# Exploring a nanobody's interface with ClpS

The target was the bacterial ATP-dependent Clp protease adapter protein ClpS: MANDPREREDHEGDLATQKKRKVEKVRRYKVLLHNDNYTTMEFVVLVLVKFFHRTDTEATHIMLSVHHKGSGVAGVYTKDVAETKVTQVQSFARQHGMPLRLSAEPE

The starting nanobody, numbered sequentially rather than by an antibody scheme: QLQLVESGGGLVQAGGSMRLSCAASGSISNSVMGWHRQAPGKQRELVAAIGRETTLYDDSVKGRFTISRDNTKNTVYLQMNSLKVEDTAVYYCARPRDDTIARSFYWGQGTQVTVSS

Backbone model:
Amino acid sequence: MANDPREREDHEGDLATQKKRKVEKVRRYKVLLHNDNYTTMEFVVLVLVKFFHRTDTEATHIMLSVHHKGSGVAGVYTKDVAETKVTQVQSFARQHGMPLRLSAEPE
Amino acid sequence: QLQLVESGGGLVQAGGSMRLSCAASGSISNSVMGWHRQAPGKQRELVAAIGRETTLYDDSVKGRFTISRDNTKNTVYLQMNSLKVEDTAVYYCARPRDDTIARSFYWGQGTQVTVSS
């Protein structure tokens, strides 16, 4: 009964099928920045603005968390995007002589 | 060389208020400053931090505590309102040792805050 397709409404059925597929649960991952003894506060703010599209104020707030709590949440994404952000940002950091480490962890 | 001296702690009834001060021996105007606390049997934890234009609060104190600074006096303050027994701890002022994200701080000696029910 709930799957009673009306063929004249196949376009509506196709839309409902696409809508159902889009509603499937997408797991969310936090991208974390971790403290270290060499990465500068200024570089962390730069990374958050450049790669995570944070405002200067937001980036500074997250940087304070990294410095005082040991880690900070840069953003929340799907698994593939989060892992890409981790790789991309760590590569950028190494190019600038910074040992900044990131991780992707389930929310 | 750099010295941080906390003051203003003591005994206070639950629901009361108290202001802590941290006097620094040198300029703090370009520093990120913080207050941490250590309750009996617990690890030292961040309470609040202040940069030039931004503050950060632990969730347990948000809305009750306010960190501020007076750069002309090289002093950081922690105004604590609506105090709870669980706020009982030694409160420490912290300044980073350099411009990195290291958790390496100059600490003060601490000031005891005891909240009685």

All structures and binding effects described here were predicted by computer, not measured in a laboratory.

## The CDR3 loop

The first mutant changed Ile101 to Gly in the nanobody's CDR3 loop. The isoleucine had nestled among target Asn35, Asp36, Thr39, Met41, Val44 and Val66, with a backbone-to-backbone hydrogen bond to Thr39. The mutant scored far below the starting design, and no reliable binding arrangement emerged. Glycine has no side chain, so it probably left a partly hydrophobic pocket empty.

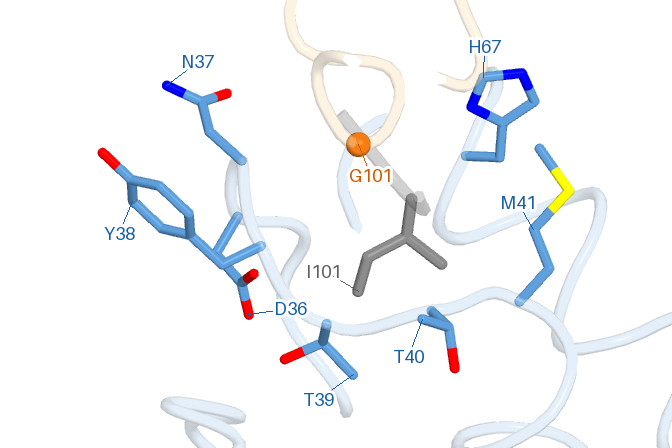
Ile101 to Gly, overlaid on the earlier pose, with the old side chain in gray, the new residue in orange and target residues, including Asp36, Thr39 and Met41, in blue. These views use one predicted model apiece and draw its polar contacts as dashes; the discussion ignores those that don't recur across predictions.

Next door came Thr100 to Gly, at a residue that had rested against target Asn37 and Tyr38. This substitution was expected to reduce affinity sharply, and the starting sequence remained the working design. The mutant could not be placed on ClpS with confidence. Lost packing and a more flexible loop may both have contributed.

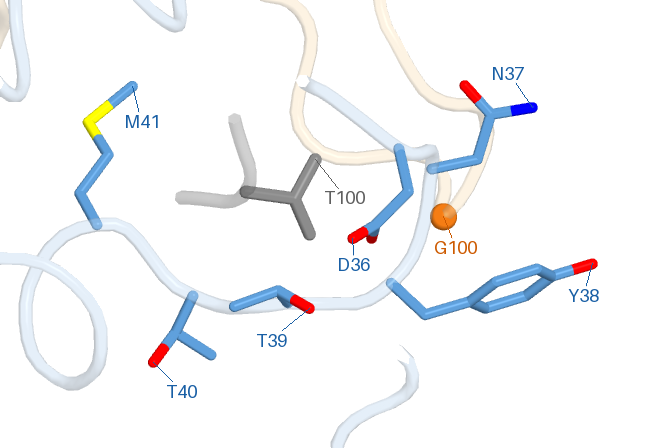
Thr100 to Gly, overlaid on the earlier pose, near target Asn37 and Tyr38.

Further along CDR3, Phe105 to Arg replaced a ring that lay against target His67 and His68. The mutant scored about level with the working design and was not kept. Arginine touched His67 but not His68. Elsewhere, binder Val32 gained contact with target Met41, binder Thr54 and Leu56 lost target Leu64 and Ser65 respectively, and binder Arg103 lost its hydrogen bond to the His68 backbone. Arginine's flat guanidinium group may have partly stood in for the ring.

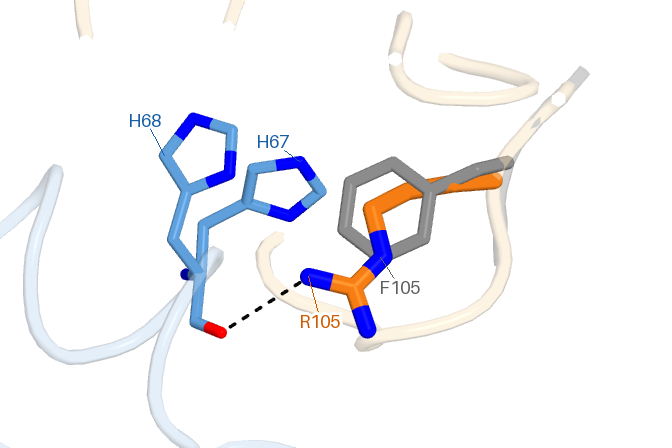
Phe105 to Arg beside target His67 and His68.

Pro96 to Ala altered a residue near the start of CDR3 that touched target Met41 and His67. The calculation strongly favored it, and this mutant became the working design. Alanine retained only the His67 contact, while binder Val32 picked up Met41 and binder Thr54 lost target Leu64. Those neighboring shifts had also accompanied Phe105 to Arg, so they hardly explained the gain. Removing proline's rigid ring may have let the loop settle more comfortably.

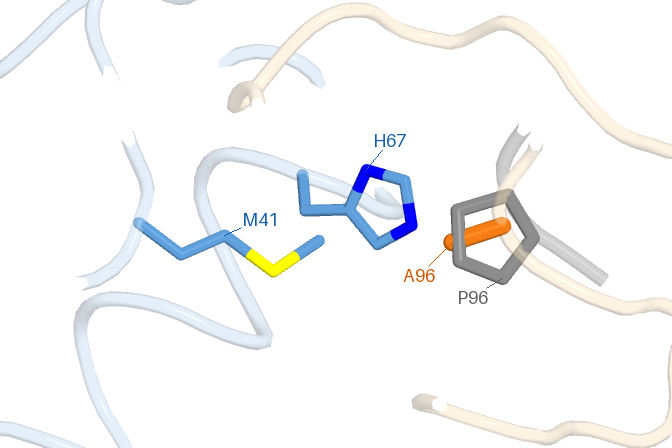
Pro96 to Ala with target Met41 and His67.

## CDR2 beside target His68

With Ala96 in place, the next mutant changed Ala49 to Thr in CDR2, where the small alanine had met target His68. The substitution was computed to be highly unfavorable. No dependable complex was predicted, but threonine's branched side chain plausibly needed more room than the histidine allowed.

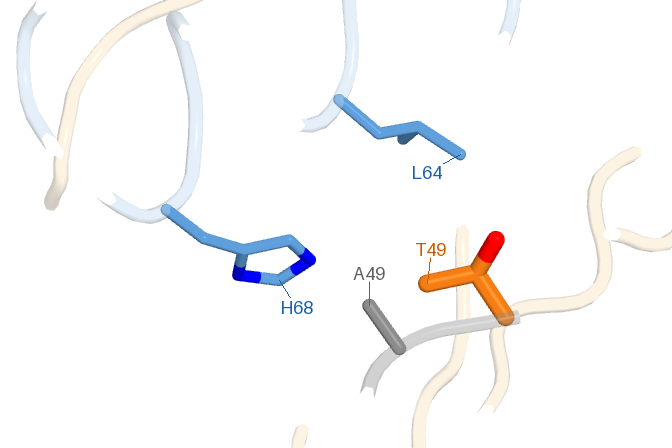
Ala49 to Thr near target Leu64 and His68.

## CDR3 from Thr100 to Phe105

Ile101 to Thr revisited the binder residue seated among target Met41, Val44, Val66 and the nearby loop. It scored far below the working design, and its position on ClpS was uncertain. Threonine branches like isoleucine but is shorter and carries a hydroxyl. Together with the glycine result, this suggested that the pocket needed nonpolar bulk and that branching alone was not enough.

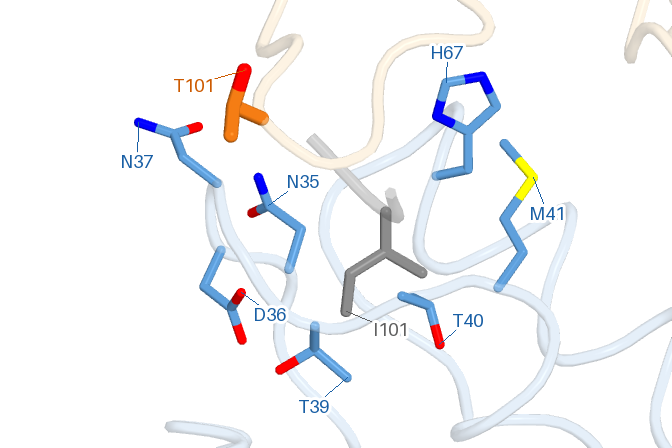
Ile101 to Thr, overlaid on the earlier pose, with target Asn35, Thr39 and Met41.

Ala102 to Leu enlarged a binder residue that touched target Asn37 and used its backbone to hydrogen-bond with target His67 and the Asp36 backbone. The calculation strongly disfavored the mutant and gave no trustworthy bound structure. Backbone hydrogen bonds require a close approach, which a bulky leucine may have hindered.

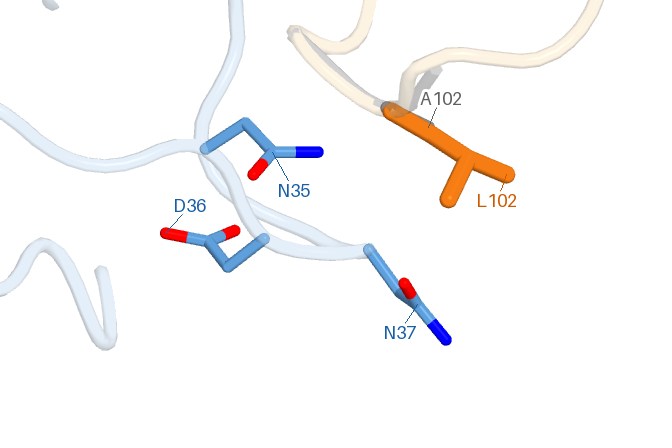
Ala102 to Leu beside target Asn35, Asp36 and Asn37.

Phe105 to Thr put a short, polar side chain where the binder's ring had met target His67 and His68. Affinity was expected to fall steeply, and the binding geometry was unresolved. Unlike arginine, threonine probably lacked the reach and flat surface to lie against a histidine.

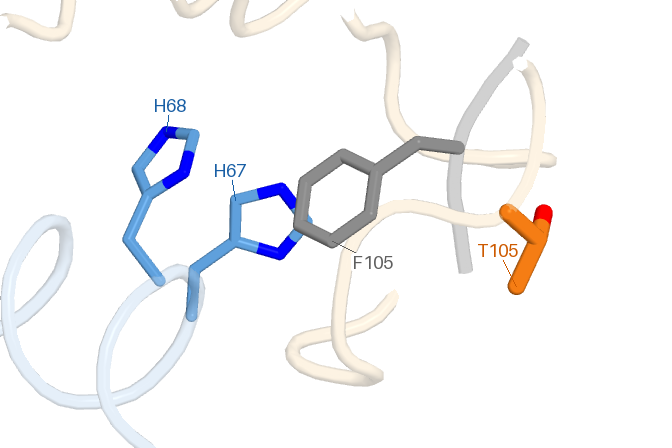
Phe105 to Thr with target His67 and His68.

Ala102 to Pro altered the binder backbone itself, at the point where it bonded to target Asp36 and His67. This was computed to be very unfavorable, with no convincing placement on the target. Proline adds bulk, restricts backbone angles and has no amide hydrogen to donate. Any of these could have spoiled the close fit that alanine allowed.

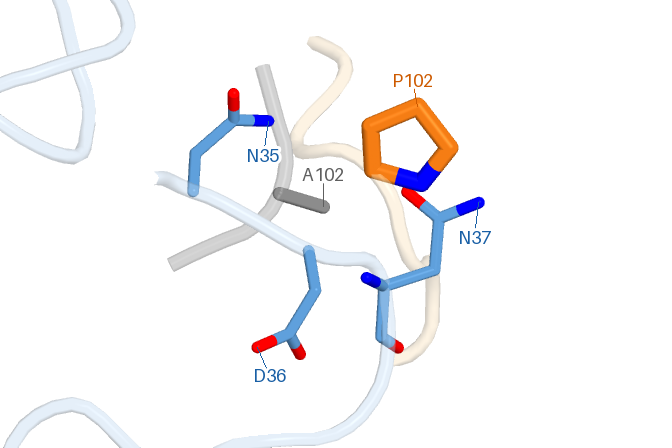
Ala102 to Pro, overlaid on the earlier pose, near target Asn35, Asp36 and Asn37.

Phe105 to Leu exchanged the ring beside target His67 and His68 for another hydrophobic group. The mutant scored far below the working design and yielded no reliable complex. Hydrophobicity alone seemed insufficient: phenylalanine and arginine share an extended, planar end that leucine and threonine lack. The comparison was imperfect, however, because arginine had been tried before Ala96 was adopted.

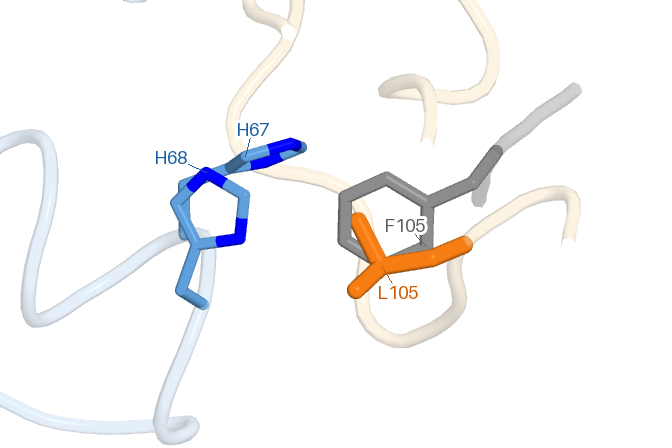
Phe105 to Leu next to target His67 and His68.

Thr100 to Val swapped a hydroxyl for a methyl group on the binder residue lying against target Asn37 and Tyr38. The calculation heavily disfavored it, and its bound arrangement was uncertain. Valine nearly matches threonine in shape, so the original packing contacts did not explain the loss. Both valine and glycine lack the hydroxyl, which may have helped shape the loop or suited the polar surroundings.

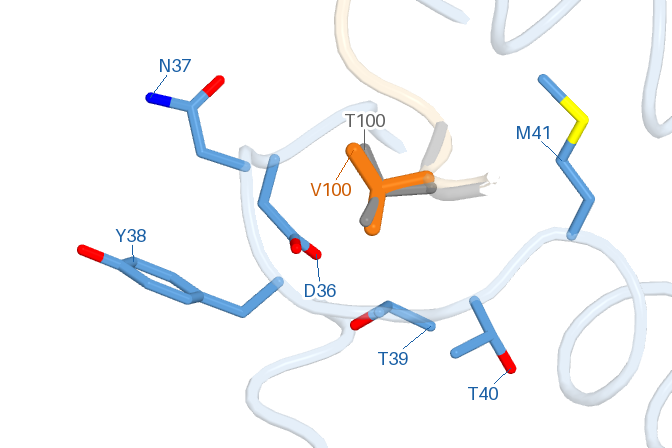
Thr100 to Val with target Asn37, Tyr38 and Thr39.

## CDR1 and CDR3 around target Met41

In CDR1, Val32 to Ser changed a residue that by then touched target Met41 and Leu64. The substitution was expected to enhance affinity, and it joined Ala96 in the working design. Serine stayed against Met41, gave up Leu64 and formed a hydrogen bond to target His68. A small polar group apparently suited this spot near the histidine better than valine's methyl groups did.

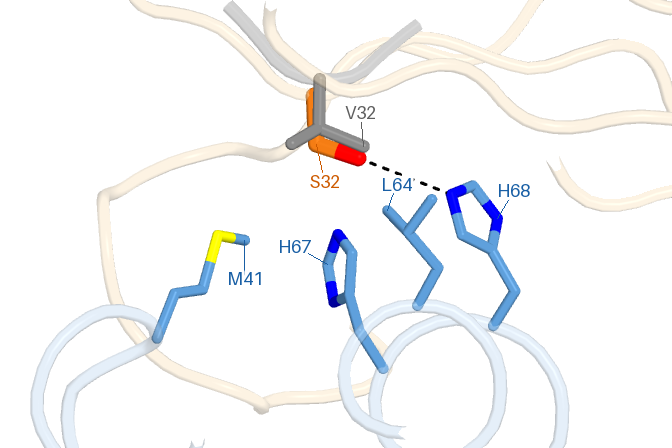
Val32 to Ser among target Met41, Leu64, His67 and His68.

Ser32 to Gly then removed the side chain that touched target Met41 and bonded to His68. This mutant scored far below the new working design and could not be positioned with any certainty. Serine's advantage over valine therefore seemed to involve more than being smaller. Its hydroxyl probably mattered, although glycine may also have loosened CDR1.

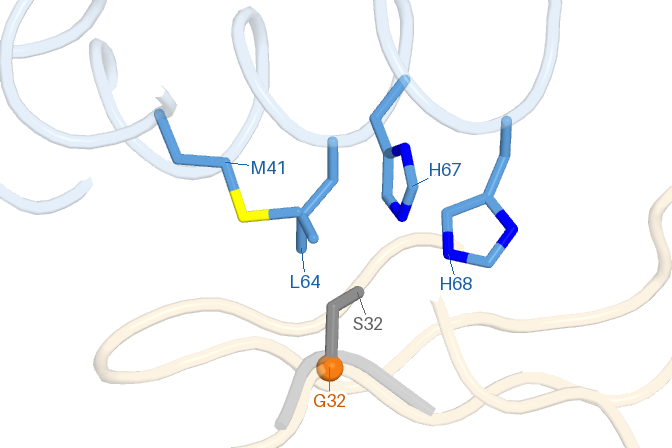
Ser32 to Gly, overlaid on the earlier pose, with target Met41, His67 and His68.

Back in CDR3, Asp99 to Leu replaced a residue whose backbone hydrogen-bonded to that of target Met41. It was computed to be strongly unfavorable, leaving no credible model of the complex. Leucine could in principle make the same backbone bond, so that contact did not account for the result. Aspartate's charge or its influence on loop shape may have been important.

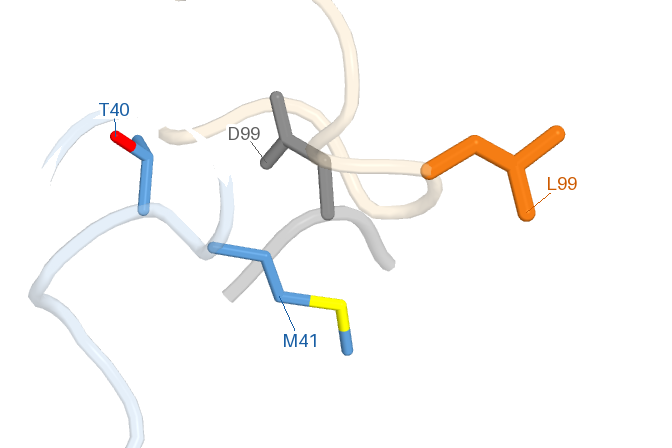
Asp99 to Leu beside target Thr40 and Met41.

## CDR2 along the target helix

Ala49 to Leu placed a larger nonpolar side chain where the binder's methyl group touched target His68. It was expected to reduce affinity greatly, and no well-defined binding mode emerged. Polar threonine and nonpolar leucine had now fared alike, pointing to limited space as the likely problem.

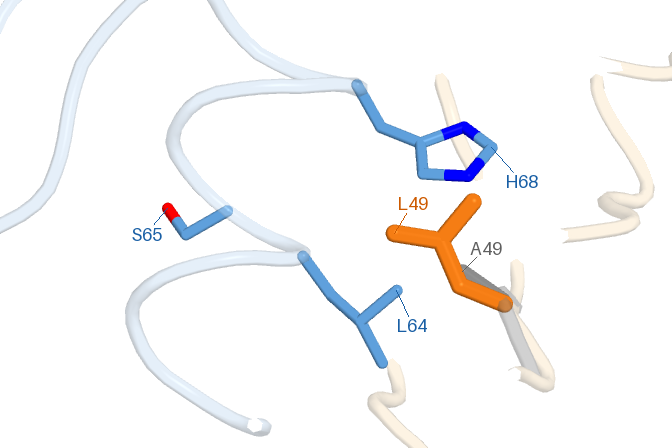
Ala49 to Leu, overlaid on the earlier pose, near target Leu64, Ser65 and His68.

Gly51 to Leu added a side chain at a CDR2 position that had only grazed target Leu64. The mutant scored far above the working design and replaced it, carrying Ser32 and Ala96 along. The leucine lay against Thr60 and Leu64 on the target helix, probably filling an open space with nonpolar surface. Binder Ser32 also gained a hydrogen bond to target His67, and binder Ile101 reached target Met63, suggesting a snugger fit beyond CDR2.

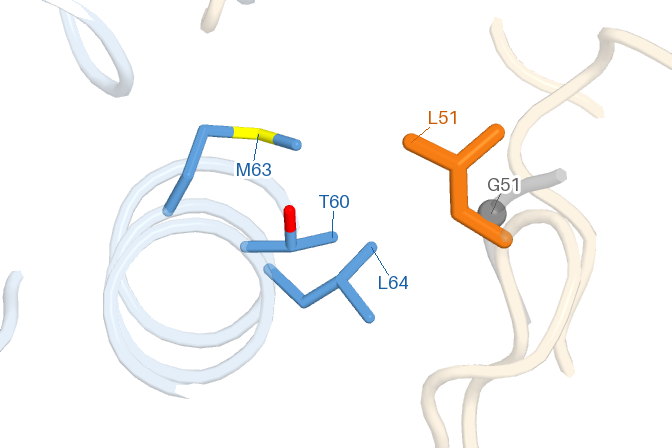
Gly51 to Leu with target Thr60, Met63 and Leu64.

## CDR3 beside target Asp36

Ala102 to Tyr introduced an aromatic ring at the binder position that touched target Asn37 and bonded through its backbone to Asp36 and His67. The calculation strongly disfavored it, so alanine stayed. Tyrosine preserved those interactions and added packing against Asp36, while binder Arg103 gained packing against target His68. The contacts thus did not explain the loss. Given the leucine and proline results, accommodating a larger residue here may have strained the loop.

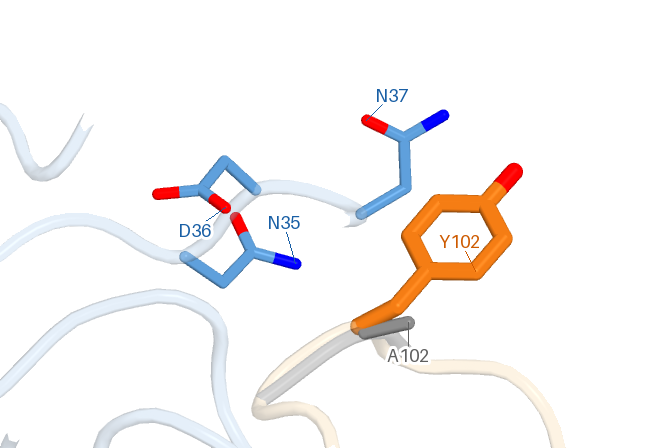
Ala102 to Tyr beside target Asn35, Asp36 and Asn37.

## What ClpS wants from a binder

The best design combined Pro96 to Ala, Val32 to Ser and Gly51 to Leu. It scored far above the starting nanobody, and its interface was predicted with confidence.

Its sequence was: QLQLVESGGGLVQAGGSMRLSCAASGSISNSSMGWHRQAPGKQRELVAAILRETTLYDDSVKGRFTISRDNTKNTVYLQMNSLKVEDTAVYYCARARDDTIARSFYWGQGTQVTVSS

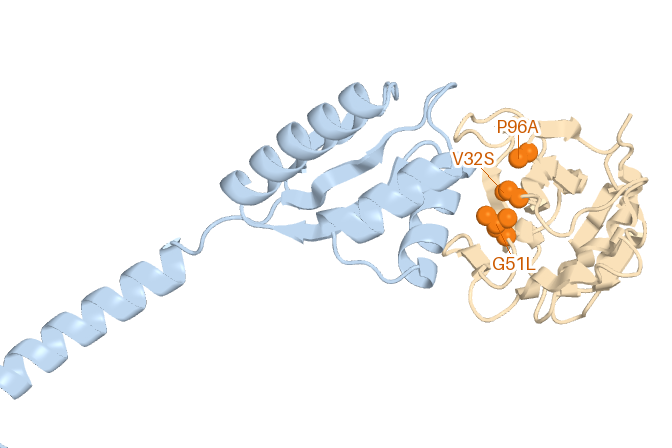
The whole final complex, with ClpS in pale blue, the nanobody in pale orange and the side chains that differ from the start as orange spheres.

The predictions favored a CDR3 that seated a bulky, nonpolar Ile101 among target Met41, Val44, Met63 and Val66, secured by backbone hydrogen bonds from binder residues 99, 101 and 102. Around that anchor, they preferred polar Asp99 and Thr100, a small Ala102, and alanine over proline at 96.

Near target His67 and His68, they favored a small hydrogen-bonding serine at binder position 32, a compact alanine at 49 and a long, flat side chain at 105, where phenylalanine served and arginine appeared tolerable. Added bulk was rewarded at binder position 51, where leucine could cover target Thr60 and Leu64.

The predictions argued against glycine at binder positions 32, 100 and 101, larger residues at 49 and 102, a polar replacement at 101, nonpolar replacements at 99 and 100, and threonine or leucine at 105.